# Side-chain swaps in a minibinder against a Gordonia DoxX-like protein

The site on this DoxX-like family protein from Gordonia posed a problem of recognition with few polar landmarks. Its helices presented mostly leucine, isoleucine and valine, broken by a glycine, some aromatic rings and scattered charges. A helical minibinder of 93 residues had to cover that greasy surface in a defined orientation while accommodating its polar groups.

Target sequence: MAKNDKSLDAVSLIGGGLAAVGLTHFVKPELFAPITAPVFPDDTTTWTYRNGACETAIGVALVSPRTRRLGLVGLAGYLGFLGYRAVQAKA

Starting binder sequence: SLEEAIKALKRGFKRFLEEAVEVLEERAEKYKNSPVYKKLEKIVKGNLKIAKNLIKKMSEDTPLKEFAVKADVAVKALTVVAVILDAVEQANN

In silico complex, binder last:
Amino acid sequence: MAKNDKSLDAVSLIGGGLAAVGLTHFVKPELFAPITAPVFPDDTTTWTYRNGACETAIGVALVSPRTRRLGLVGLAGYLGFLGYRAVQAKA
Amino acid sequence: SLEEAIKALKRGFKRFLEEAVEVLEERAEKYKNSPVYKKLEKIVKGNLKIAKNLIKKMSEDTPLKEFAVKADVAVKALTVVAVILDAVEQANN
């Protein structure tokens, strides 16, 4: 599969990368605590798992053109939510 | 050994990110004169710069915790760029 690619687009490849990083949250959540805790000071570990799940789902959705629109909506919502929480955490 | 396997994974992921940057920069150059792209150019170039700066600080010798954080931020930045350029490409079809 990986050796046959004539028409994979950049969104598919990068969506796969986002999914990979998302999955890493579940394997070693402590790796992401430094960037999660400032935004989610309460229940940081739980939010690390939730953020990993979101990133994985969004990345997978971006891989296929069929589900890409759903991935775009999810990405915008996720990044918007992170931004909102980051502003509130600084307050 | 486990240490060598982790170093190989770090090298591979860094190379993946570098290749993604190259592909995205080539696409951005392709559409540099598009009116739609020009409205989004600062966002595209800003996120590419963020990703490139992080990738420069990533190596097989970077502690895994630090590597993972930089990779997470870099891949998010590149995802933003990829989505924008895909939309620009569709607008120019």

All structures and outcomes were computed rather than measured, with each swap judged from a predicted interface.

In the starting design, binder helix 1 lay against target L13, I14, G17 and V21. Binder helix 3 ran from target L31 and P34, past E55, to V11 and L72. Each candidate was made from, and compared with, the best design up to that point, called the reference.

1. R27I, in binder helix 1, scored above the starting design and became the reference. The arginine had only grazed target D9 and A10, and the isoleucine made equally light contact with target S7 and A10. Farther away, binder V83 picked up target L75. A small change in how the binder sat may have helped, but the local contacts did not explain the gain.

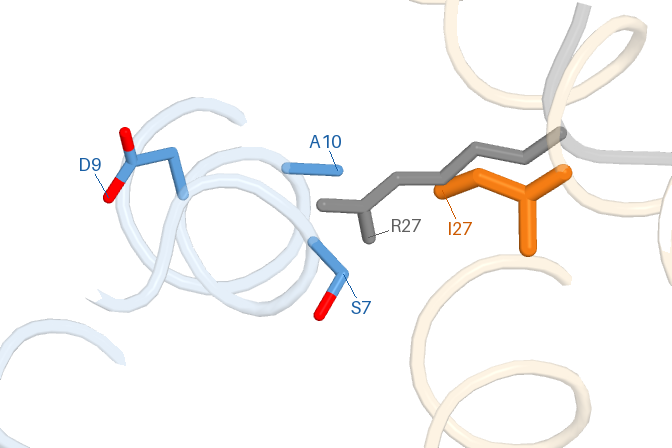
R27I beside target S7, D9 and A10, with the old side chain gray, the new one orange and target residues blue. Dashes in these pictures mark polar contacts in a single prediction; the text follows the consensus of the predictions, so the two can differ.

2. V69F, in helix 3, underperformed the reference in silico and was dropped. Valine and phenylalanine both rested against target I35, so the ring added volume without finding a new partner. The extra bulk probably suited this part of the surface less well.

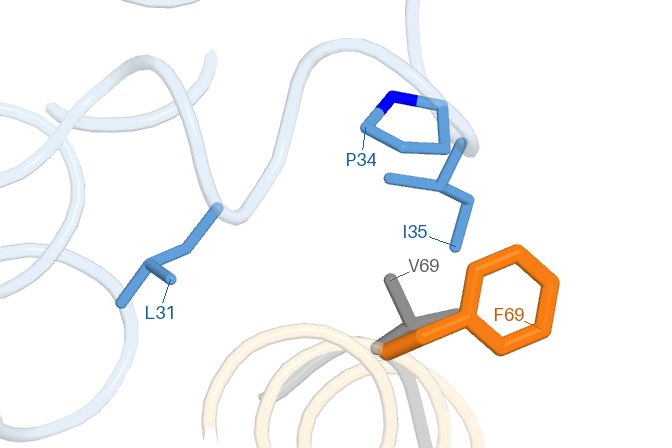
V69F with target L31, P34 and I35.

3. V69E/A71L/E89Q was computed to be strongly unfavorable, and the binder could no longer be placed with confidence. In the reference, binder V69 lay on target I35, binder A71 brushed target V21, and binder E89 hydrogen-bonded to target S7. A carboxylate against isoleucine, crowding by the leucine or an altered hydrogen bond could each have contributed, but this candidate could not separate them.

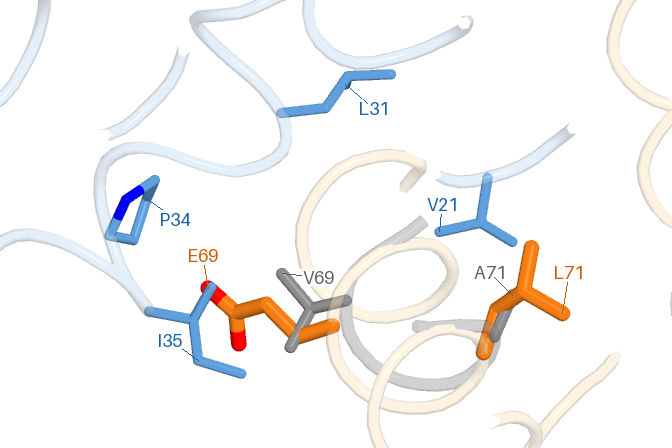
V69E and A71L near target V21, L31, P34 and I35.

4. K76D scored far below the reference. The lysine, in the middle of helix 3, had lain against target E55 and formed a salt bridge with it. Aspartate would have replaced that pairing with two neighboring negative charges, with binder D72 also nearby. Repulsion was the likely cause, although there was no reliable complex in which to check it.

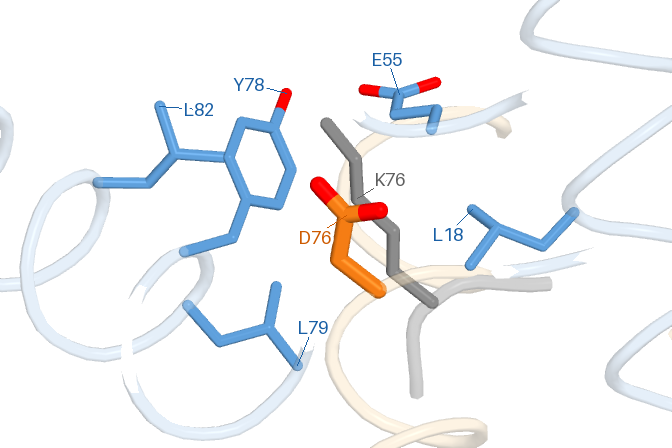
K76D with target E55 and the surrounding L18, Y78 and L79.

5. With D86F, the candidate was expected to be a much weaker binder. The aspartate, toward the end of helix 3, had been in contact with target V11. A phenylalanine might seem a natural partner for valine, yet no dependable binding arrangement emerged. The ring may simply have been too large for the space.

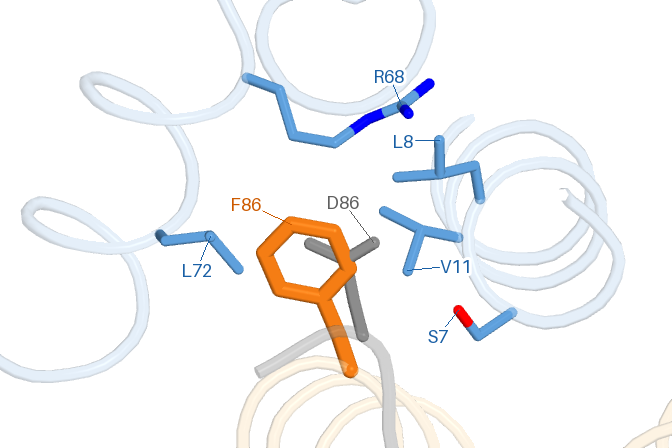
D86F among target S7, L8, V11, R68 and L72.

6. L64F underperformed by a wide margin in silico, leaving the binder's position uncertain. At the other end of helix 3, the leucine had nestled against target L31. Because the swap preserved hydrophobic character, the loss pointed to shape: a flat, rigid ring probably could not reproduce the fit between two branched side chains.

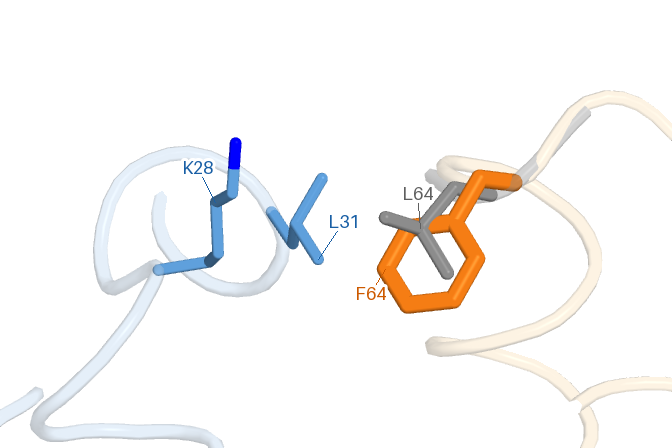
L64F next to target K28 and L31.

7. K76N/L78F/V80L scored below the reference and was not kept. Binder N76 traded the salt bridge to target E55 for a hydrogen bond and also touched target L79. Binder F78 stayed on target I14, while binder L80 settled against target L79, which the valine had only skimmed. Elsewhere, binder D72 gained a hydrogen bond to target H25 and binder T79 reached target L18, but binder V75 left target G17. The new contacts did not add up to a better design, and no single swap could be blamed.

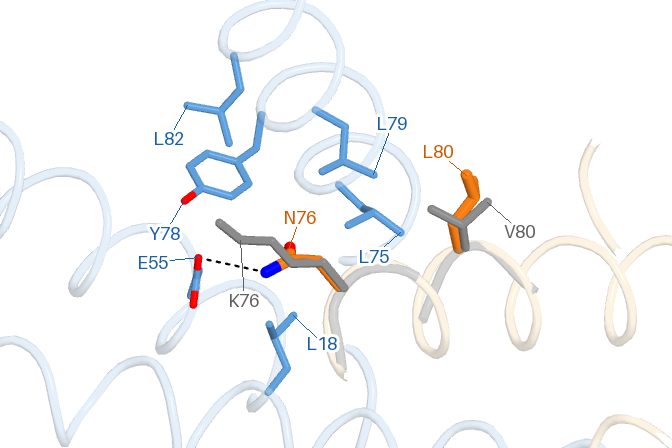
K76N and V80L facing target L18, E55, L75, Y78 and L79.

8. A82L was computed to be unfavorable. The alanine had sat against target V11, and leucine extended that contact to target I14 and L72. Its neighbors paid for this: binder V83 exchanged target L72 for A76, binder D86 lost target V11, and binder K76 no longer packed against target E55. The larger side chain seemed to disturb the seating of helix 3 along much of its length.

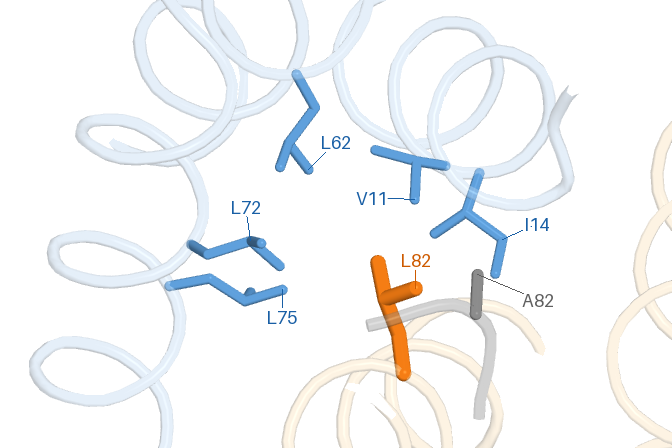
A82L amid target V11, I14, L62, L72 and L75.

9. K76N alone scored about level with the reference, which therefore kept its lysine. Asparagine hydrogen-bonded to target E55 in place of the salt bridge. Set beside K76D, this suggested that a positive charge was dispensable here whereas a negative one was poorly tolerated. It also implied that the loss in candidate 7 involved L78F, V80L or the way the swaps combined.

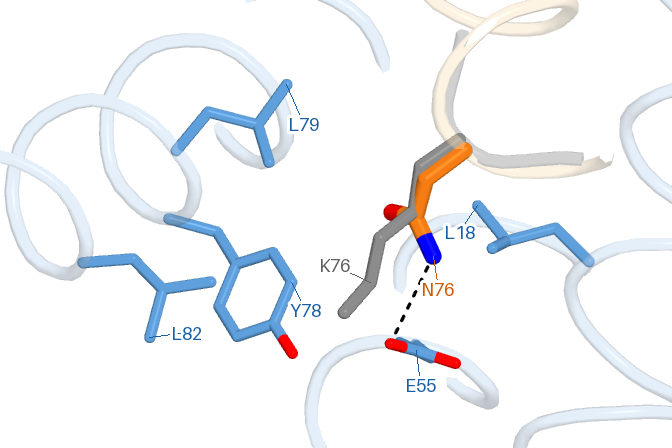
K76N opposite target E55, with L18, Y78 and L79 also drawn.

10. The A68I candidate was expected to be a far weaker binder and gave no trustworthy complex. The alanine's methyl group had been tucked against target L31 and F32. Alanine lets a helix approach its partner closely, and the larger, beta-branched isoleucine probably prevented that approach.

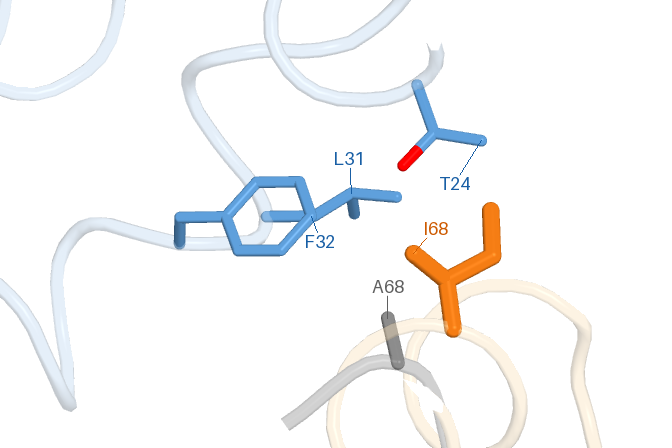
A68I beside target T24, L31 and F32.

11. F16V, back in helix 1, scored far below the reference, with no clear placement on the target. The phenylalanine had covered target L13 and G17. Glycine leaves a hollow on a helix surface that a large ring can fill, and valine was presumably too short to reach into it.

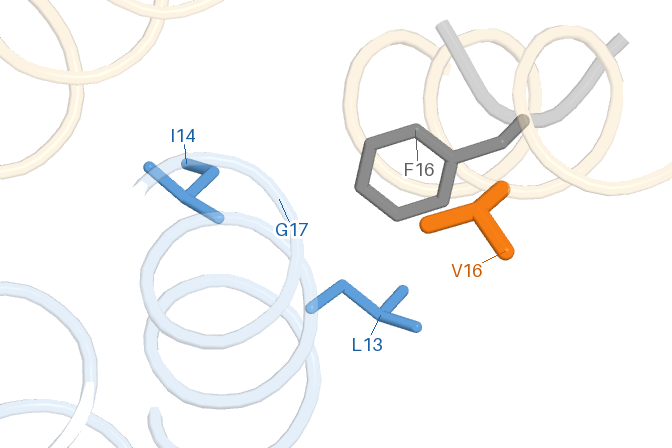
F16V with target L13, I14 and G17.

12. V83K was computed to be highly unfavorable. The valine had been lodged against target L72 and L75, a nonpolar patch that would offer little compensation for stripping water from a charged amine. That cost was a plausible explanation, though it rested on the old contacts because the candidate did not dock convincingly.

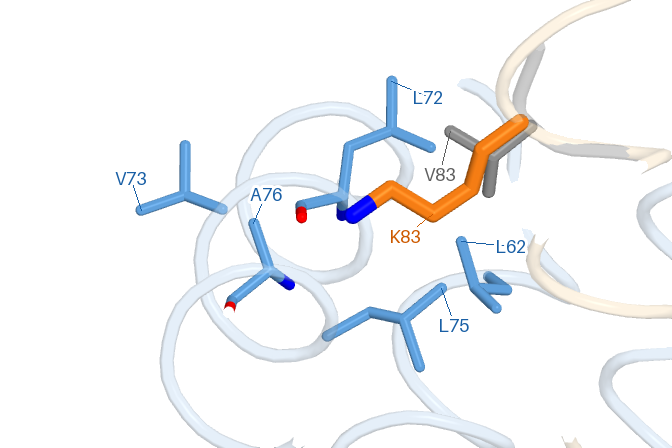
V83K laid onto the earlier design's pose, near target L62, L72, L75 and A76.

13. A20E greatly outperformed the reference in silico and was carried forward with R27I. Alanine had touched only target I14, whereas glutamate lay along both L13 and I14. Its methylene groups could plausibly supply that packing while the carboxylate stayed solvated. Farther along helix 1, binder E26 formed a salt bridge with target K6, which binder I27 also contacted. Binder L24 lost target I14, and binder D72 lost target I35. The gain may thus have reflected a broader adjustment as well as the longer side chain.

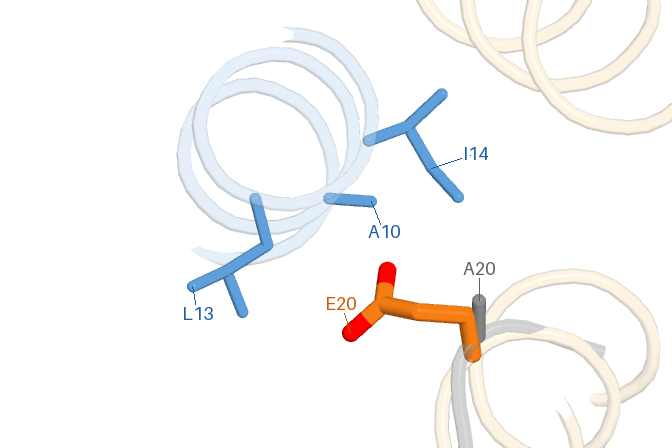
A20E alongside target A10, L13 and I14.

14. Adding A87E gave a candidate expected to be a stronger binder, and it became the reference. The alanine, late in helix 3, had made no consistent contact with the target. Glutamate reached target R69 and formed a salt bridge. The benefit probably came from recruiting a complementary charge at the rim without giving up any packing.

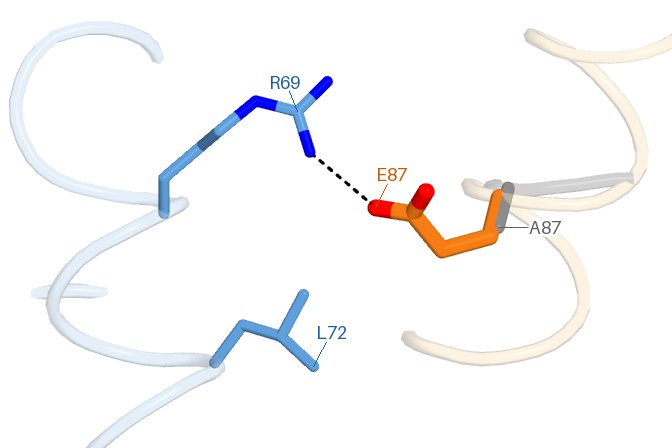
A87E with target R69 and L72.

15. A82V scored far below the new reference. Alanine had contacted target V11 and I14, and valine kept both while adding A10, so the contacts alone did not account for the size of the loss. Together with A82L, the result suggested a tight spot where the helices needed to lie close, and where branching next to the backbone was hard to accommodate.

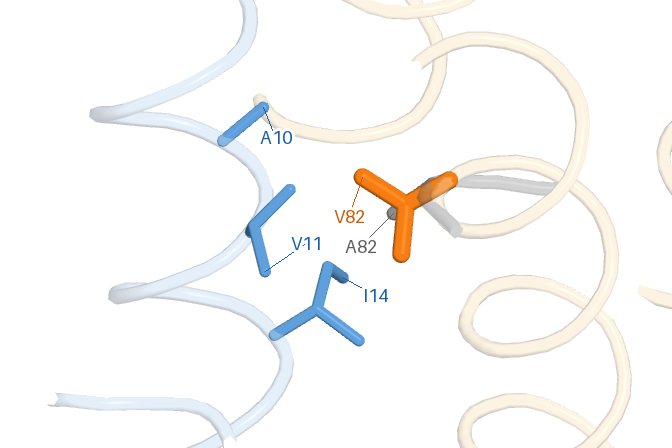
A82V against target A10, V11 and I14.

16. I27V/V69S/K76M was computed to be favorable, and all three swaps passed into the reference. Binder position 27 gave up its faint contact with target A10. Binder V69 had lain on target P34 and I35; serine retained I35 and hydrogen-bonded to the backbone of target L31. Binder M76 lost the salt bridge but stayed against target E55 and spread onto target L18, Y78 and L79, neighbors well suited to a flexible nonpolar chain. Binder D72 hydrogen-bonded to target H25 and regained target I35, and binder L24 returned to target I14 as binder F16 left it. The methionine's packing and the serine's hydrogen bond were both reasonable sources of the gain, but neither was tested alone.

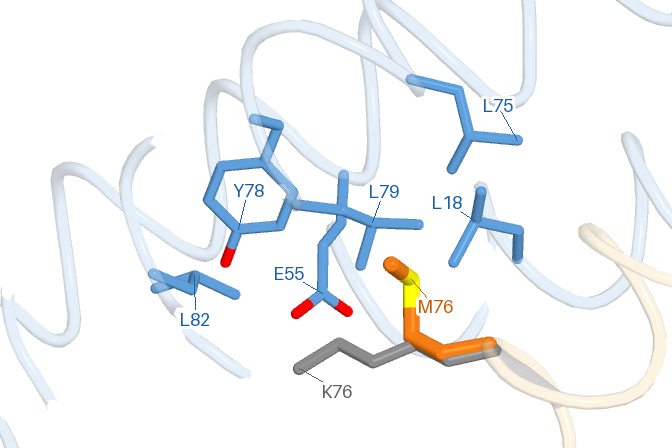
K76M among target L18, E55, L75, Y78 and L79.

17. T79V underperformed sharply in silico, and the binding geometry became unreliable. The binder's threonine had rested on target L75. Valine has almost the same shape, with a methyl in place of the hydroxyl, so the hydroxyl may have mattered. No hydrogen bond from it to the target had been seen, however, and the contacts left the result unexplained.

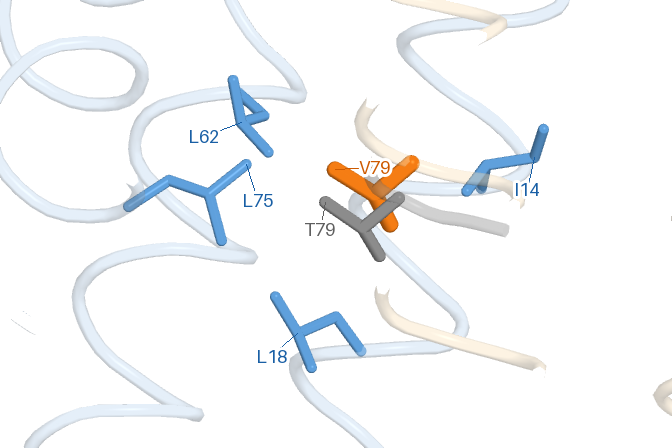
T79V near target I14, L18, L62 and L75.

18. T79I scored far below the reference and was discarded. Isoleucine kept the threonine's contact with target L75 and added target I14 and L62. Meanwhile binder V75 lost target G17 and V21, and binder L24 lost target I14. Bulk may have pushed the surfaces apart, but size could not also explain T79V. What both swaps shared was removal of the hydroxyl, which hinted at a specific preference for threonine.

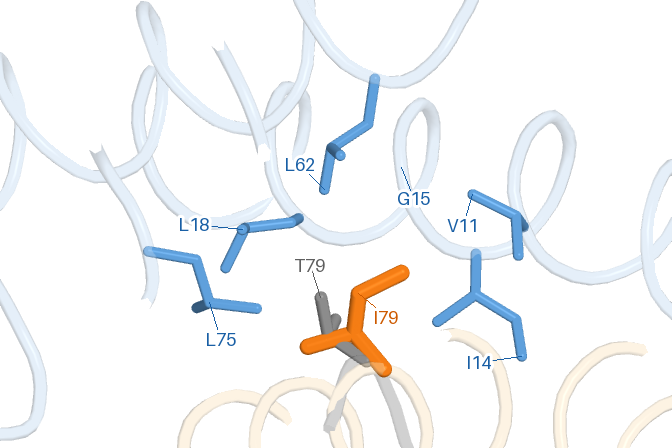
T79I surrounded by target V11, I14, L18, L62 and L75.

The best design overall was candidate 16, which scored far above the start and had a confidently predicted interface. It differed from the starting sequence by A20E/R27V/V69S/K76M/A87E.

Final binder sequence: SLEEAIKALKRGFKRFLEEEVEVLEEVAEKYKNSPVYKKLEKIVKGNLKIAKNLIKKMSEDTPLKEFASKADVAVMALTVVAVILDEVEQANN

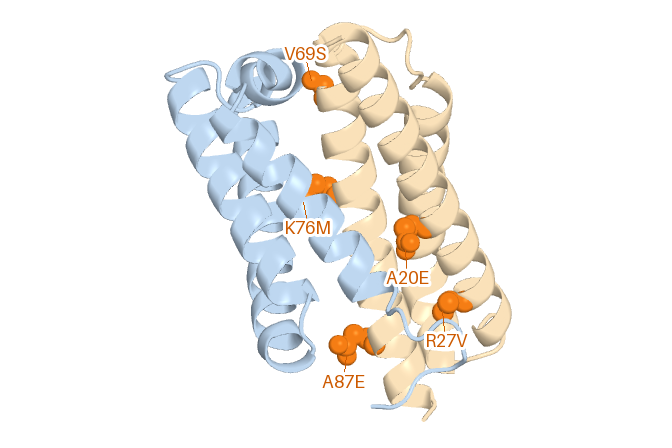
The final complex, with the target pale blue, the binder pale orange and side chains that differ from the start as orange spheres.

For this target, the predictions favored a closely fitted, largely nonpolar face built from two helices. On binder helix 1, F13 and F16 covered the surface around target G17, and position 16 preferred the large ring to valine. Glutamate at binder position 20, lying along target L13 and I14, was much preferred to alanine. At binder position 27, isoleucine was favored over arginine, and valine served in the best combination.

On binder helix 3, the predictions favored leucine at 64, alanine at the close approaches of 68 and 82, threonine at 79, and valine at 83 against the target's leucines. Binder D72 and V75 were central to the interface but were never varied. Binder position 76 accepted lysine or asparagine opposite target E55, and the best combination paired methionine there with serine at 69. At the rim, binder E87 complemented target R69.

The changes to avoid in the binder, by these predictions, were extra bulk at 68 or 82, phenylalanine at 64, 69 or 86, valine or isoleucine at 79, aspartate at 76, and lysine at 83. Larger hydrophobic side chains often reached more of the target yet scored lower, so added contact appeared useful mainly when the rest of the interface could stay seated.